Fitting a Minibinder to a DUF1033 Family Protein

A protein surface that mixes aromatic rings with charged groups poses a problem for any binder, which must cover the rings without stripping the charges of water and leaving them unpaired. The target here, a DUF1033 family protein from Planococcaceae, presented such a surface to a helical minibinder of 77 residues. All structures and outcomes were computed, and none was checked by experiment.

Target sequence: MFEIIYMKADYEPWWMFEDWEELIRTRKTFEDMQEATAYLNGLLEELRSKHQHEKTKKNCFYAFWSEDEKSFCEGCDEDLQLYHGVILMQAGVPTPYDSKGIE

Starting binder sequence: RLIARYLSEFRKLPPEDAFDFARAAINRLLKDRVREFSPELREALREVRDRASRPGDVPAEEFIAWAERRLAPFANQ

Predicted starting complex, target first:
């Protein structure tokens, strides 16, 4: 089972900070990877056409943003950049960013 | 507590992600927990965040080491 997550947050989707799932705006579920990929590509093209900046991590996290789309954070004493995030999930499990190496 | 966890995650990252992590994680801490932090801790967090916004000024490894030292006094908070 594949899921395409669209979320909006004041941080990139790959950090997955505590309670990140509360920020999900849309969740689409597919059994077929080809259907999931087609939906993902369409969503990415739409976001790419609307926003001047994008970044991708591990081919499963995507972030899009426009510099003028910010939200004031009183605790931070600063405007935070808002991100449109997309996550490809498999088997209901988010694929968090993971560093590799010998510690 | 929270600071010790932050420092632990910081060490696990590839160096190129250290600046972005510092910004994002500190903003998250301040947004959610600022009332729990002493004025001294708040200033330290803002200093690390401010320096993270200038990634070209120093190598990532130097930034990481400095940030760890700057926050170490607060590790048991």

The starting binder relied mainly on its second helix. Phe21, Ala24, Ala25 and Arg28 covered the target's aromatic patch of Tyr11, Trp15 and Phe17, while Asn27, Leu30, Lys31 and Val34 lay along the target segment from Cys73 to Leu80. Salt bridges accompanied both patches. This design served as the first running best.

Trial 1 made the substitution R33Y, and the predicted effect was negative. Neither arginine nor tyrosine at this second-helix position kept a steady hold on the target, so the contacts did not explain the loss.

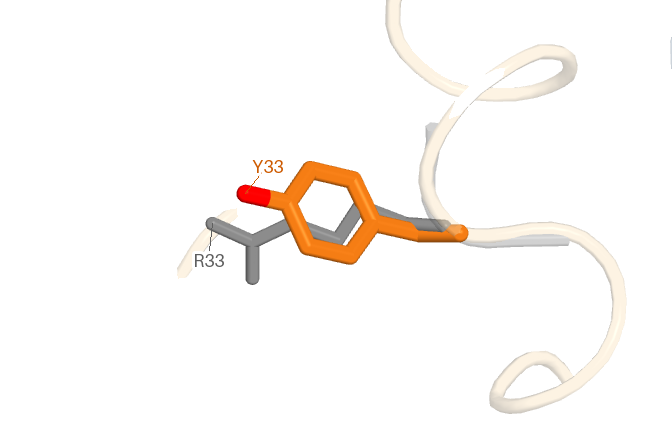
R33Y is shown with the old side chain gray and the new one orange, and no target residue (blue in the close-ups) is near enough to be drawn. Each close-up shows one of several predicted models, with close polar atoms joined by dashes; the text goes by what most predictions agree on, which may be fewer bonds.

Trial 2 combined A24F and L30N, with a negative predicted effect. Ala24 had rested against the target's Trp15 and Phe17, and phenylalanine reached Tyr11, Glu12 and Tyr83 as well. However, the binder's Asp20 and Arg23 lost their salt bridges to Lys55 and Glu12, as if the ring had wedged the surfaces apart. Asn30 still met the target's Cys76, but with a polar group in place of hydrocarbon. Either substitution could have been responsible.

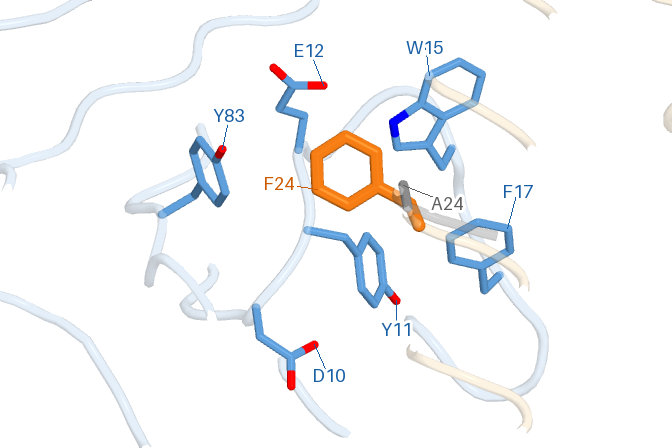
A24F is shown with target residues including Tyr11, Glu12, Trp15, Phe17 and Tyr83.

In trial 3, E43A and R49K had a neutral predicted effect and were not kept. Both lay in the third helix, where position 43 had no lasting target contact. Lys49 preserved the salt bridge to the target's Glu78 but lost arginine's hydrogen bond to the Cys76 backbone. The binder's Arg46 took over that bond, which may have evened the balance.

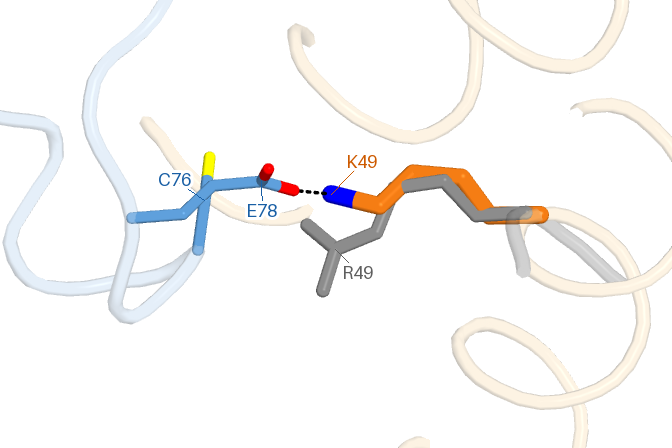
R49K is shown beside the target's Cys76 and Glu78.

Trial 4 introduced P14Y, A24L and N27I, whose joint predicted effect was negative. Loop position 14 stayed off the target. Leu24 retained alanine's partners, Trp15 and Phe17, and Ile27 retained asparagine's, Cys76 and Leu80. Although neighboring binder residues gained contact with the aromatic patch, the salt bridges from Asp20 and Arg23 disappeared again, suggesting that added bulk had shifted the helix.

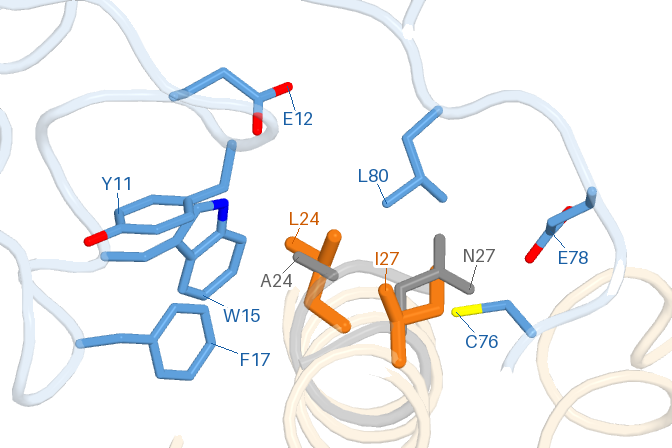
A24L and N27I are shown with target residues including Trp15, Phe17, Cys76 and Leu80.

For E9R, in trial 5, the predicted effect was positive. Glu9 in the first helix had made no steady contact, whereas arginine donated a hydrogen bond to the backbone of the target's Trp15. Its long reach and positive charge probably suited this acidic region. The binder's Tyr6 and Phe21 also settled against Phe17, and Arg28 exchanged its contact with Tyr11 for a salt bridge to Asp19. This design became the running best.

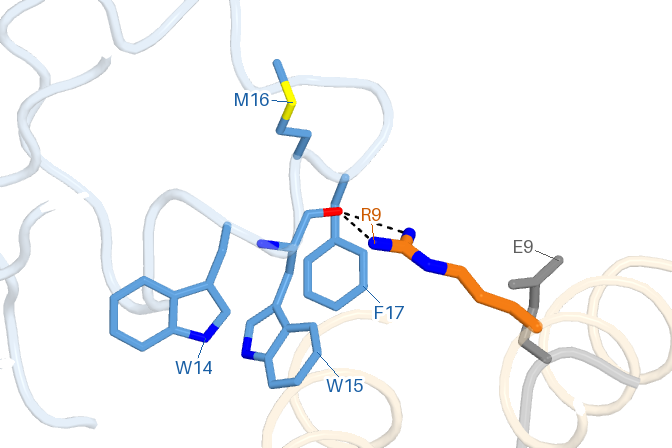
E9R is shown beside target residues Trp14 through Phe17.

Trial 6 paired R5V with A24I, and the predicted effect was strongly negative. Valine removed a salt bridge between the first helix and the target's Glu18. Isoleucine touched Phe17 but lost alanine's contact with Trp15, and the binder's Arg23 parted from Glu12. A branched side chain may have fitted poorly against the rings, though its cost could not be separated from that of losing Arg5.

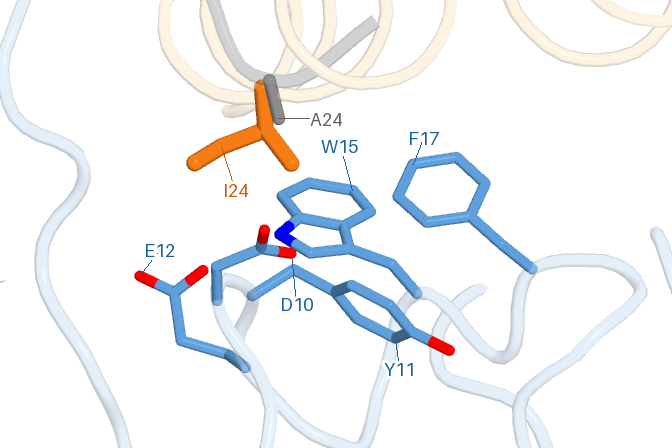
A24I is shown with target residues including Glu12, Trp15 and Phe17.

R5K and R23N, in trial 7, left the prediction essentially unchanged and were not carried forward. Lys5 maintained the salt bridge to the target's Glu18, as its charge allowed. Asn23 gave up the bridge to Glu12, a hint that this pairing contributed little.

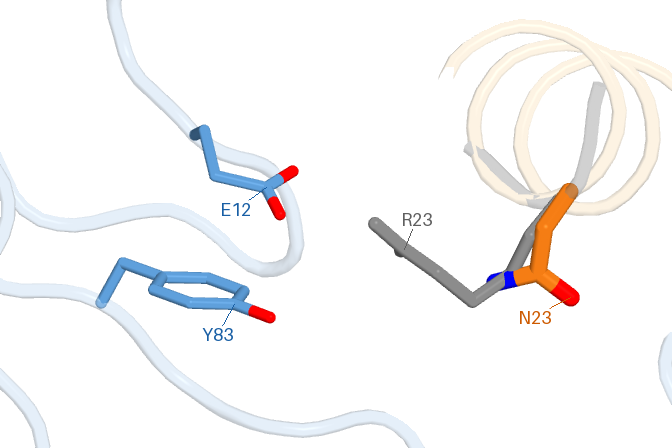
R23N is shown near the target's Glu12 and Tyr83.

Trial 8 made A24H and A25F, with a large negative predicted effect. His24 kept alanine's contacts, reached the target's Tyr11 and hydrogen-bonded to Glu12, while position 25 remained against Phe17. Yet the binder's Tyr6 left Phe17, and Asp20 and Arg23 lost their salt bridges. Two rings in place of two methyl groups probably crowded this face of the helix.

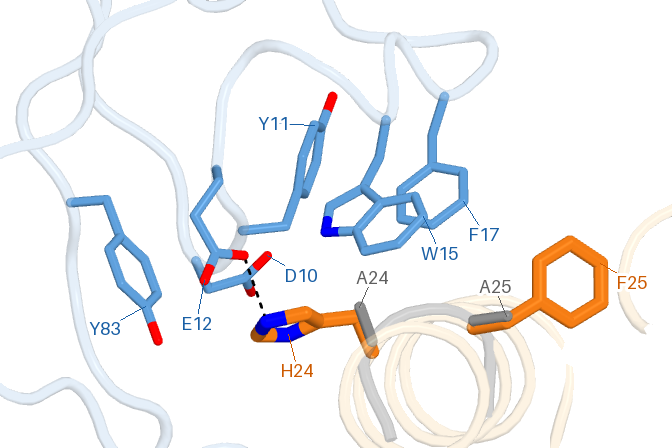
A24H and A25F are shown with target residues including Tyr11, Glu12, Trp15 and Phe17.

In trial 9, A25G and A75S produced a positive predicted effect, and both entered the running best. Gly25 only grazed the target's Phe17, on which alanine had rested, and the binder's Tyr6 also lost touch with that ring. Loop position 75 had no steady target contact in either form. Removing a methyl group may have eased the fit around Phe17, but the contacts offered no clear explanation, and neither substitution was tested alone.

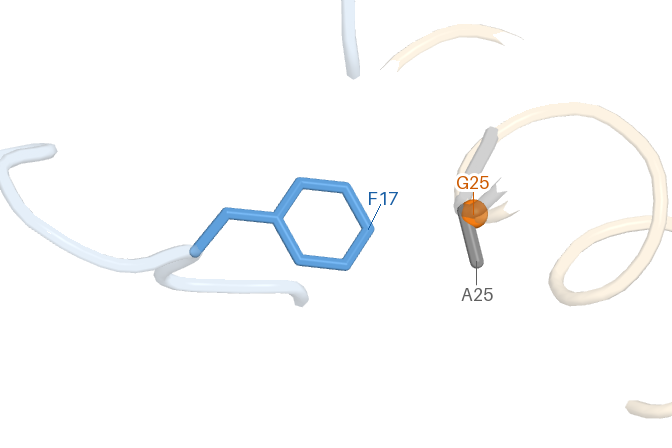
A25G is shown next to the target's Phe17.

Trial 10 brought together R23V, P59S and W66L, and the predicted effect was negative. Valine could not keep the salt bridge to the target's Glu12. Positions 59, in a loop, and 66, in the fourth helix, lay outside the interface. Since that bridge had been lost harmlessly in trial 7, a cost to the binder's own fold was plausible.

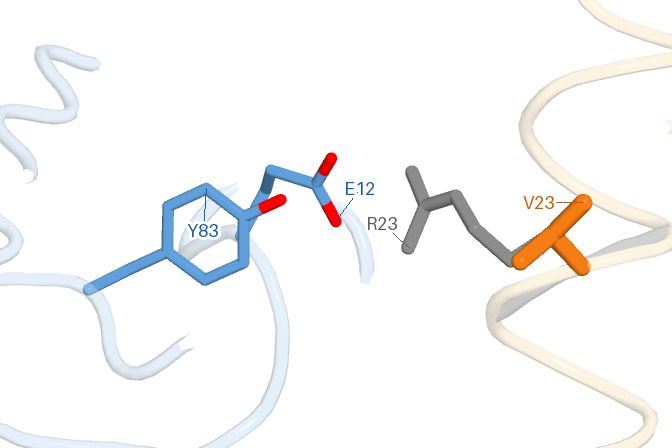
R23V is shown with the target's Glu12 and Tyr83.

Trial 11 tested L30H alone, and its predicted effect was negative. Leucine had lain against the target's Cys76, and histidine touched both Gly75 and Cys76. The broader contact did not help, perhaps because a polar ring is more costly to withdraw from water than an aliphatic side chain.

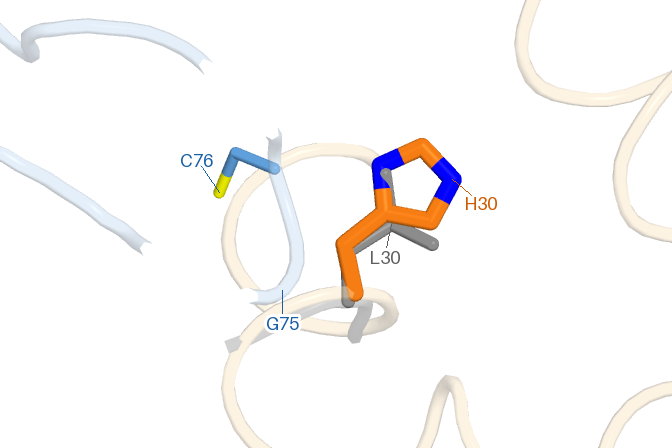
L30H is shown beside the target's Gly75 and Cys76.

R23I, in trial 12, was neutral in its predicted effect, so the running best kept arginine. Isoleucine lost the salt bridge to the target's Glu12 and formed nothing steady in its place. This single substitution suggested that the bridge was dispensable, and that its loss in the position 24 trials was more a symptom than a cause.

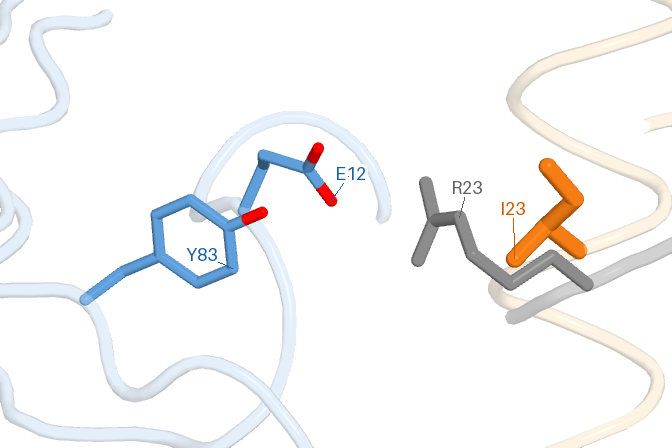
R23I is shown near the target's Glu12 and Tyr83.

Trial 13 made R9Q, with a negative predicted effect. Glutamine, shorter and uncharged, did not maintain the hydrogen bond to the target's Trp15 backbone. A new bond from the binder's Arg46 to the Gly75 backbone evidently did not compensate.

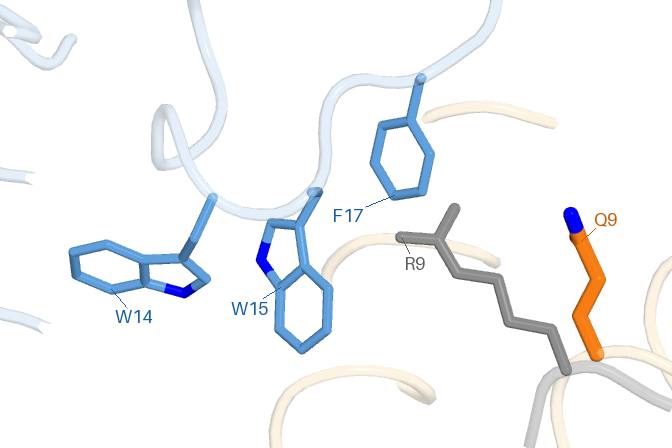
R9Q is shown with the target's Trp14, Trp15 and Phe17.

For F21L, N27F and V34G, in trial 14, the predicted effect was strongly negative. Leu21 held the target's Trp15 but lost Phe17, and Gly34 scarcely reached Gly75, which valine had covered. Phe27 added Glu78 to its position's contacts with Cys76 and Leu80. Meanwhile the binder's Ala24 left Phe17, and Arg49 lost its bond to the Cys76 backbone. Both patches were thus disturbed, and no single substitution could be blamed.

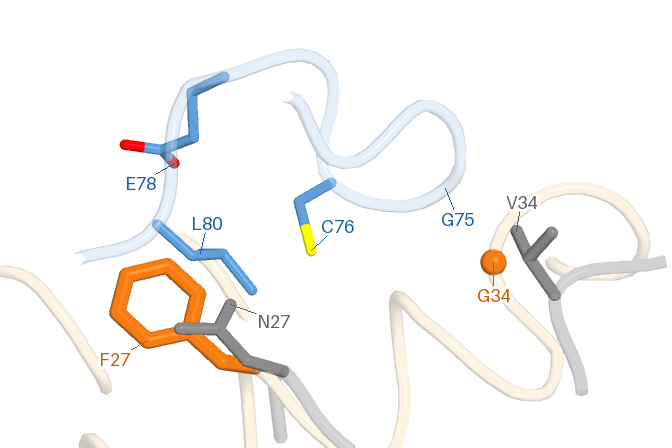
N27F and V34G are shown with the target's Gly75, Cys76, Glu78 and Leu80.

Trial 15 combined D17Q, R28F and L30T, and the predicted effect was negative by a wide margin. Gln17 lost the salt bridge to the target's Lys57, and nearby Asp20 let go of Lys55. Phe28 stayed on Phe17 but gave up Asp10 and Tyr11, lying instead against Glu18 and Asp19, likely poor partners for a nonpolar ring. Thr30 merely brushed Gly75 and Cys76. A new bridge from the binder's Lys31 to Asp19 did not rescue the design.

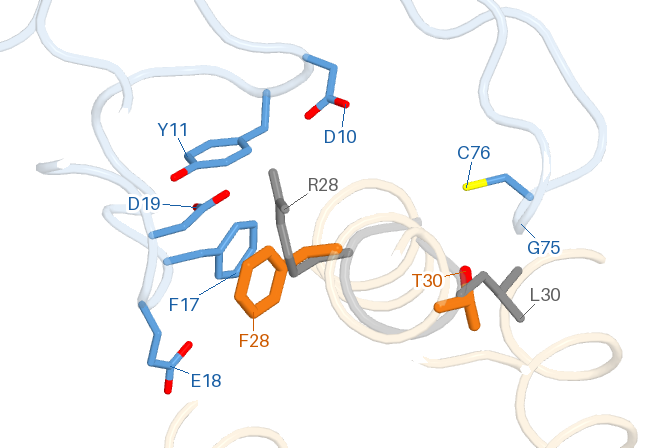
R28F and L30T are shown with target residues including Phe17, Glu18, Asp19, Gly75 and Cys76.

In trial 16, R9A, R23K and V58I had a negative predicted effect. Ala9 could not bond to the target's Trp15 backbone, Lys23 did not hold Glu12, and the binder's Phe21 slipped off Phe17. Loop position 58 remained out of contact. In light of trials 12 and 13, the loss of Arg9 was the likeliest cause.

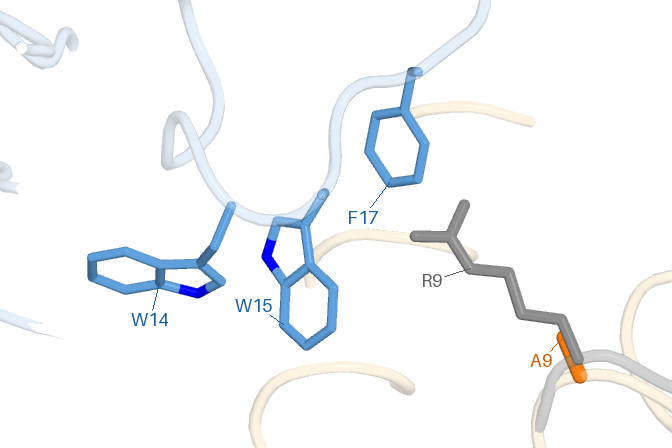
R9A is shown with the target's Trp14, Trp15 and Phe17.

Trial 17 introduced R28Q, D32L and S53R, and the predicted effect was positive, so all three were kept. Gln28 preserved arginine's contacts with the target's Tyr11 and Phe17, replacing a salt bridge to Asp10 with a hydrogen bond to Asp19. The binder's Lys31 gained further contact with Asp10. Positions 32 and 53 had previously lacked steady partners. Leu32 now lightly touched Asp19, possibly relieving repulsion between two carboxylates, and Arg53 formed a salt bridge from the third helix to Glu78. The credit could not be divided among them.

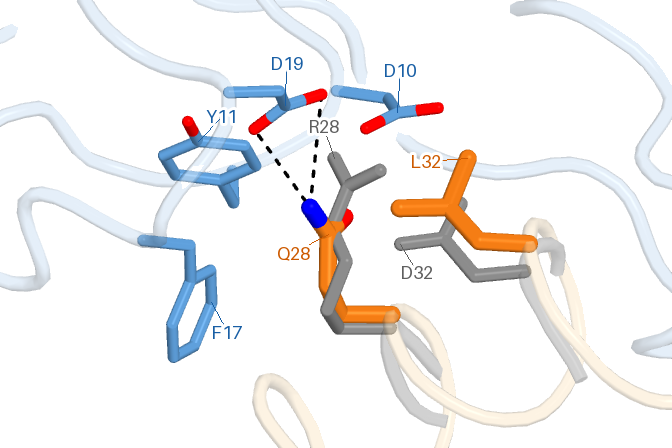
R28Q and D32L are shown with the target's Asp10, Tyr11, Phe17 and Asp19.

This design was the best overall. It carried E9R, A25G, R28Q, D32L, S53R and A75S, and its confidently predicted interface ranked far above that of the starting binder.

Final binder sequence: RLIARYLSRFRKLPPEDAFDFARAGINQLLKLRVREFSPELREALREVRDRARRPGDVPAEEFIAWAERRLAPFSNQ

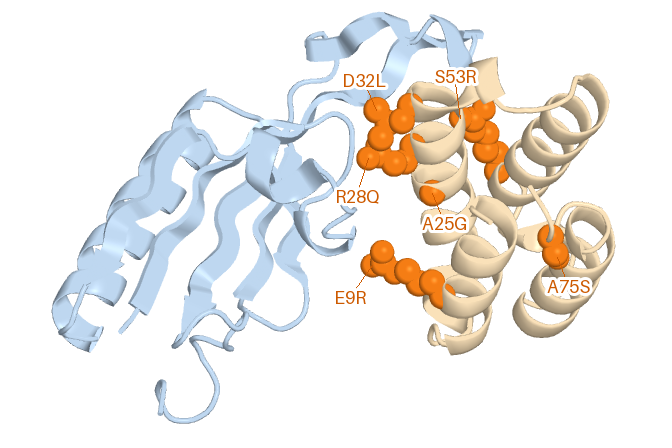
The whole final complex is shown with the target pale blue, the binder pale orange and the side chains that differ from the start as orange spheres.

Against this target, the predictions favored a second helix lying close to Trp15 and Phe17, with phenylalanine at binder position 21 and very small residues at 24 and 25. Every enlargement of Ala24 fared worse, although each came with other substitutions. Along the target's Gly75, Cys76 and Leu80, the favored binder retained Asn27 and the aliphatic Leu30 and Val34, with the most direct evidence for Leu30. Position 28 appeared to suit a long polar side chain that could lie on the rings while bonding to a carboxylate.

Around this center, the predictions favored Arg9 reaching the target's Trp15 backbone. The best design also placed basic residues at 5, 31, 49 and 53 opposite target carboxylates, and Asp17 opposite the target's Lys57, whereas position 23 tolerated losing its charge. They argued against bulk at 24 and 25, polar replacements at 30 and shorter side chains at 9, even when such changes created new contacts.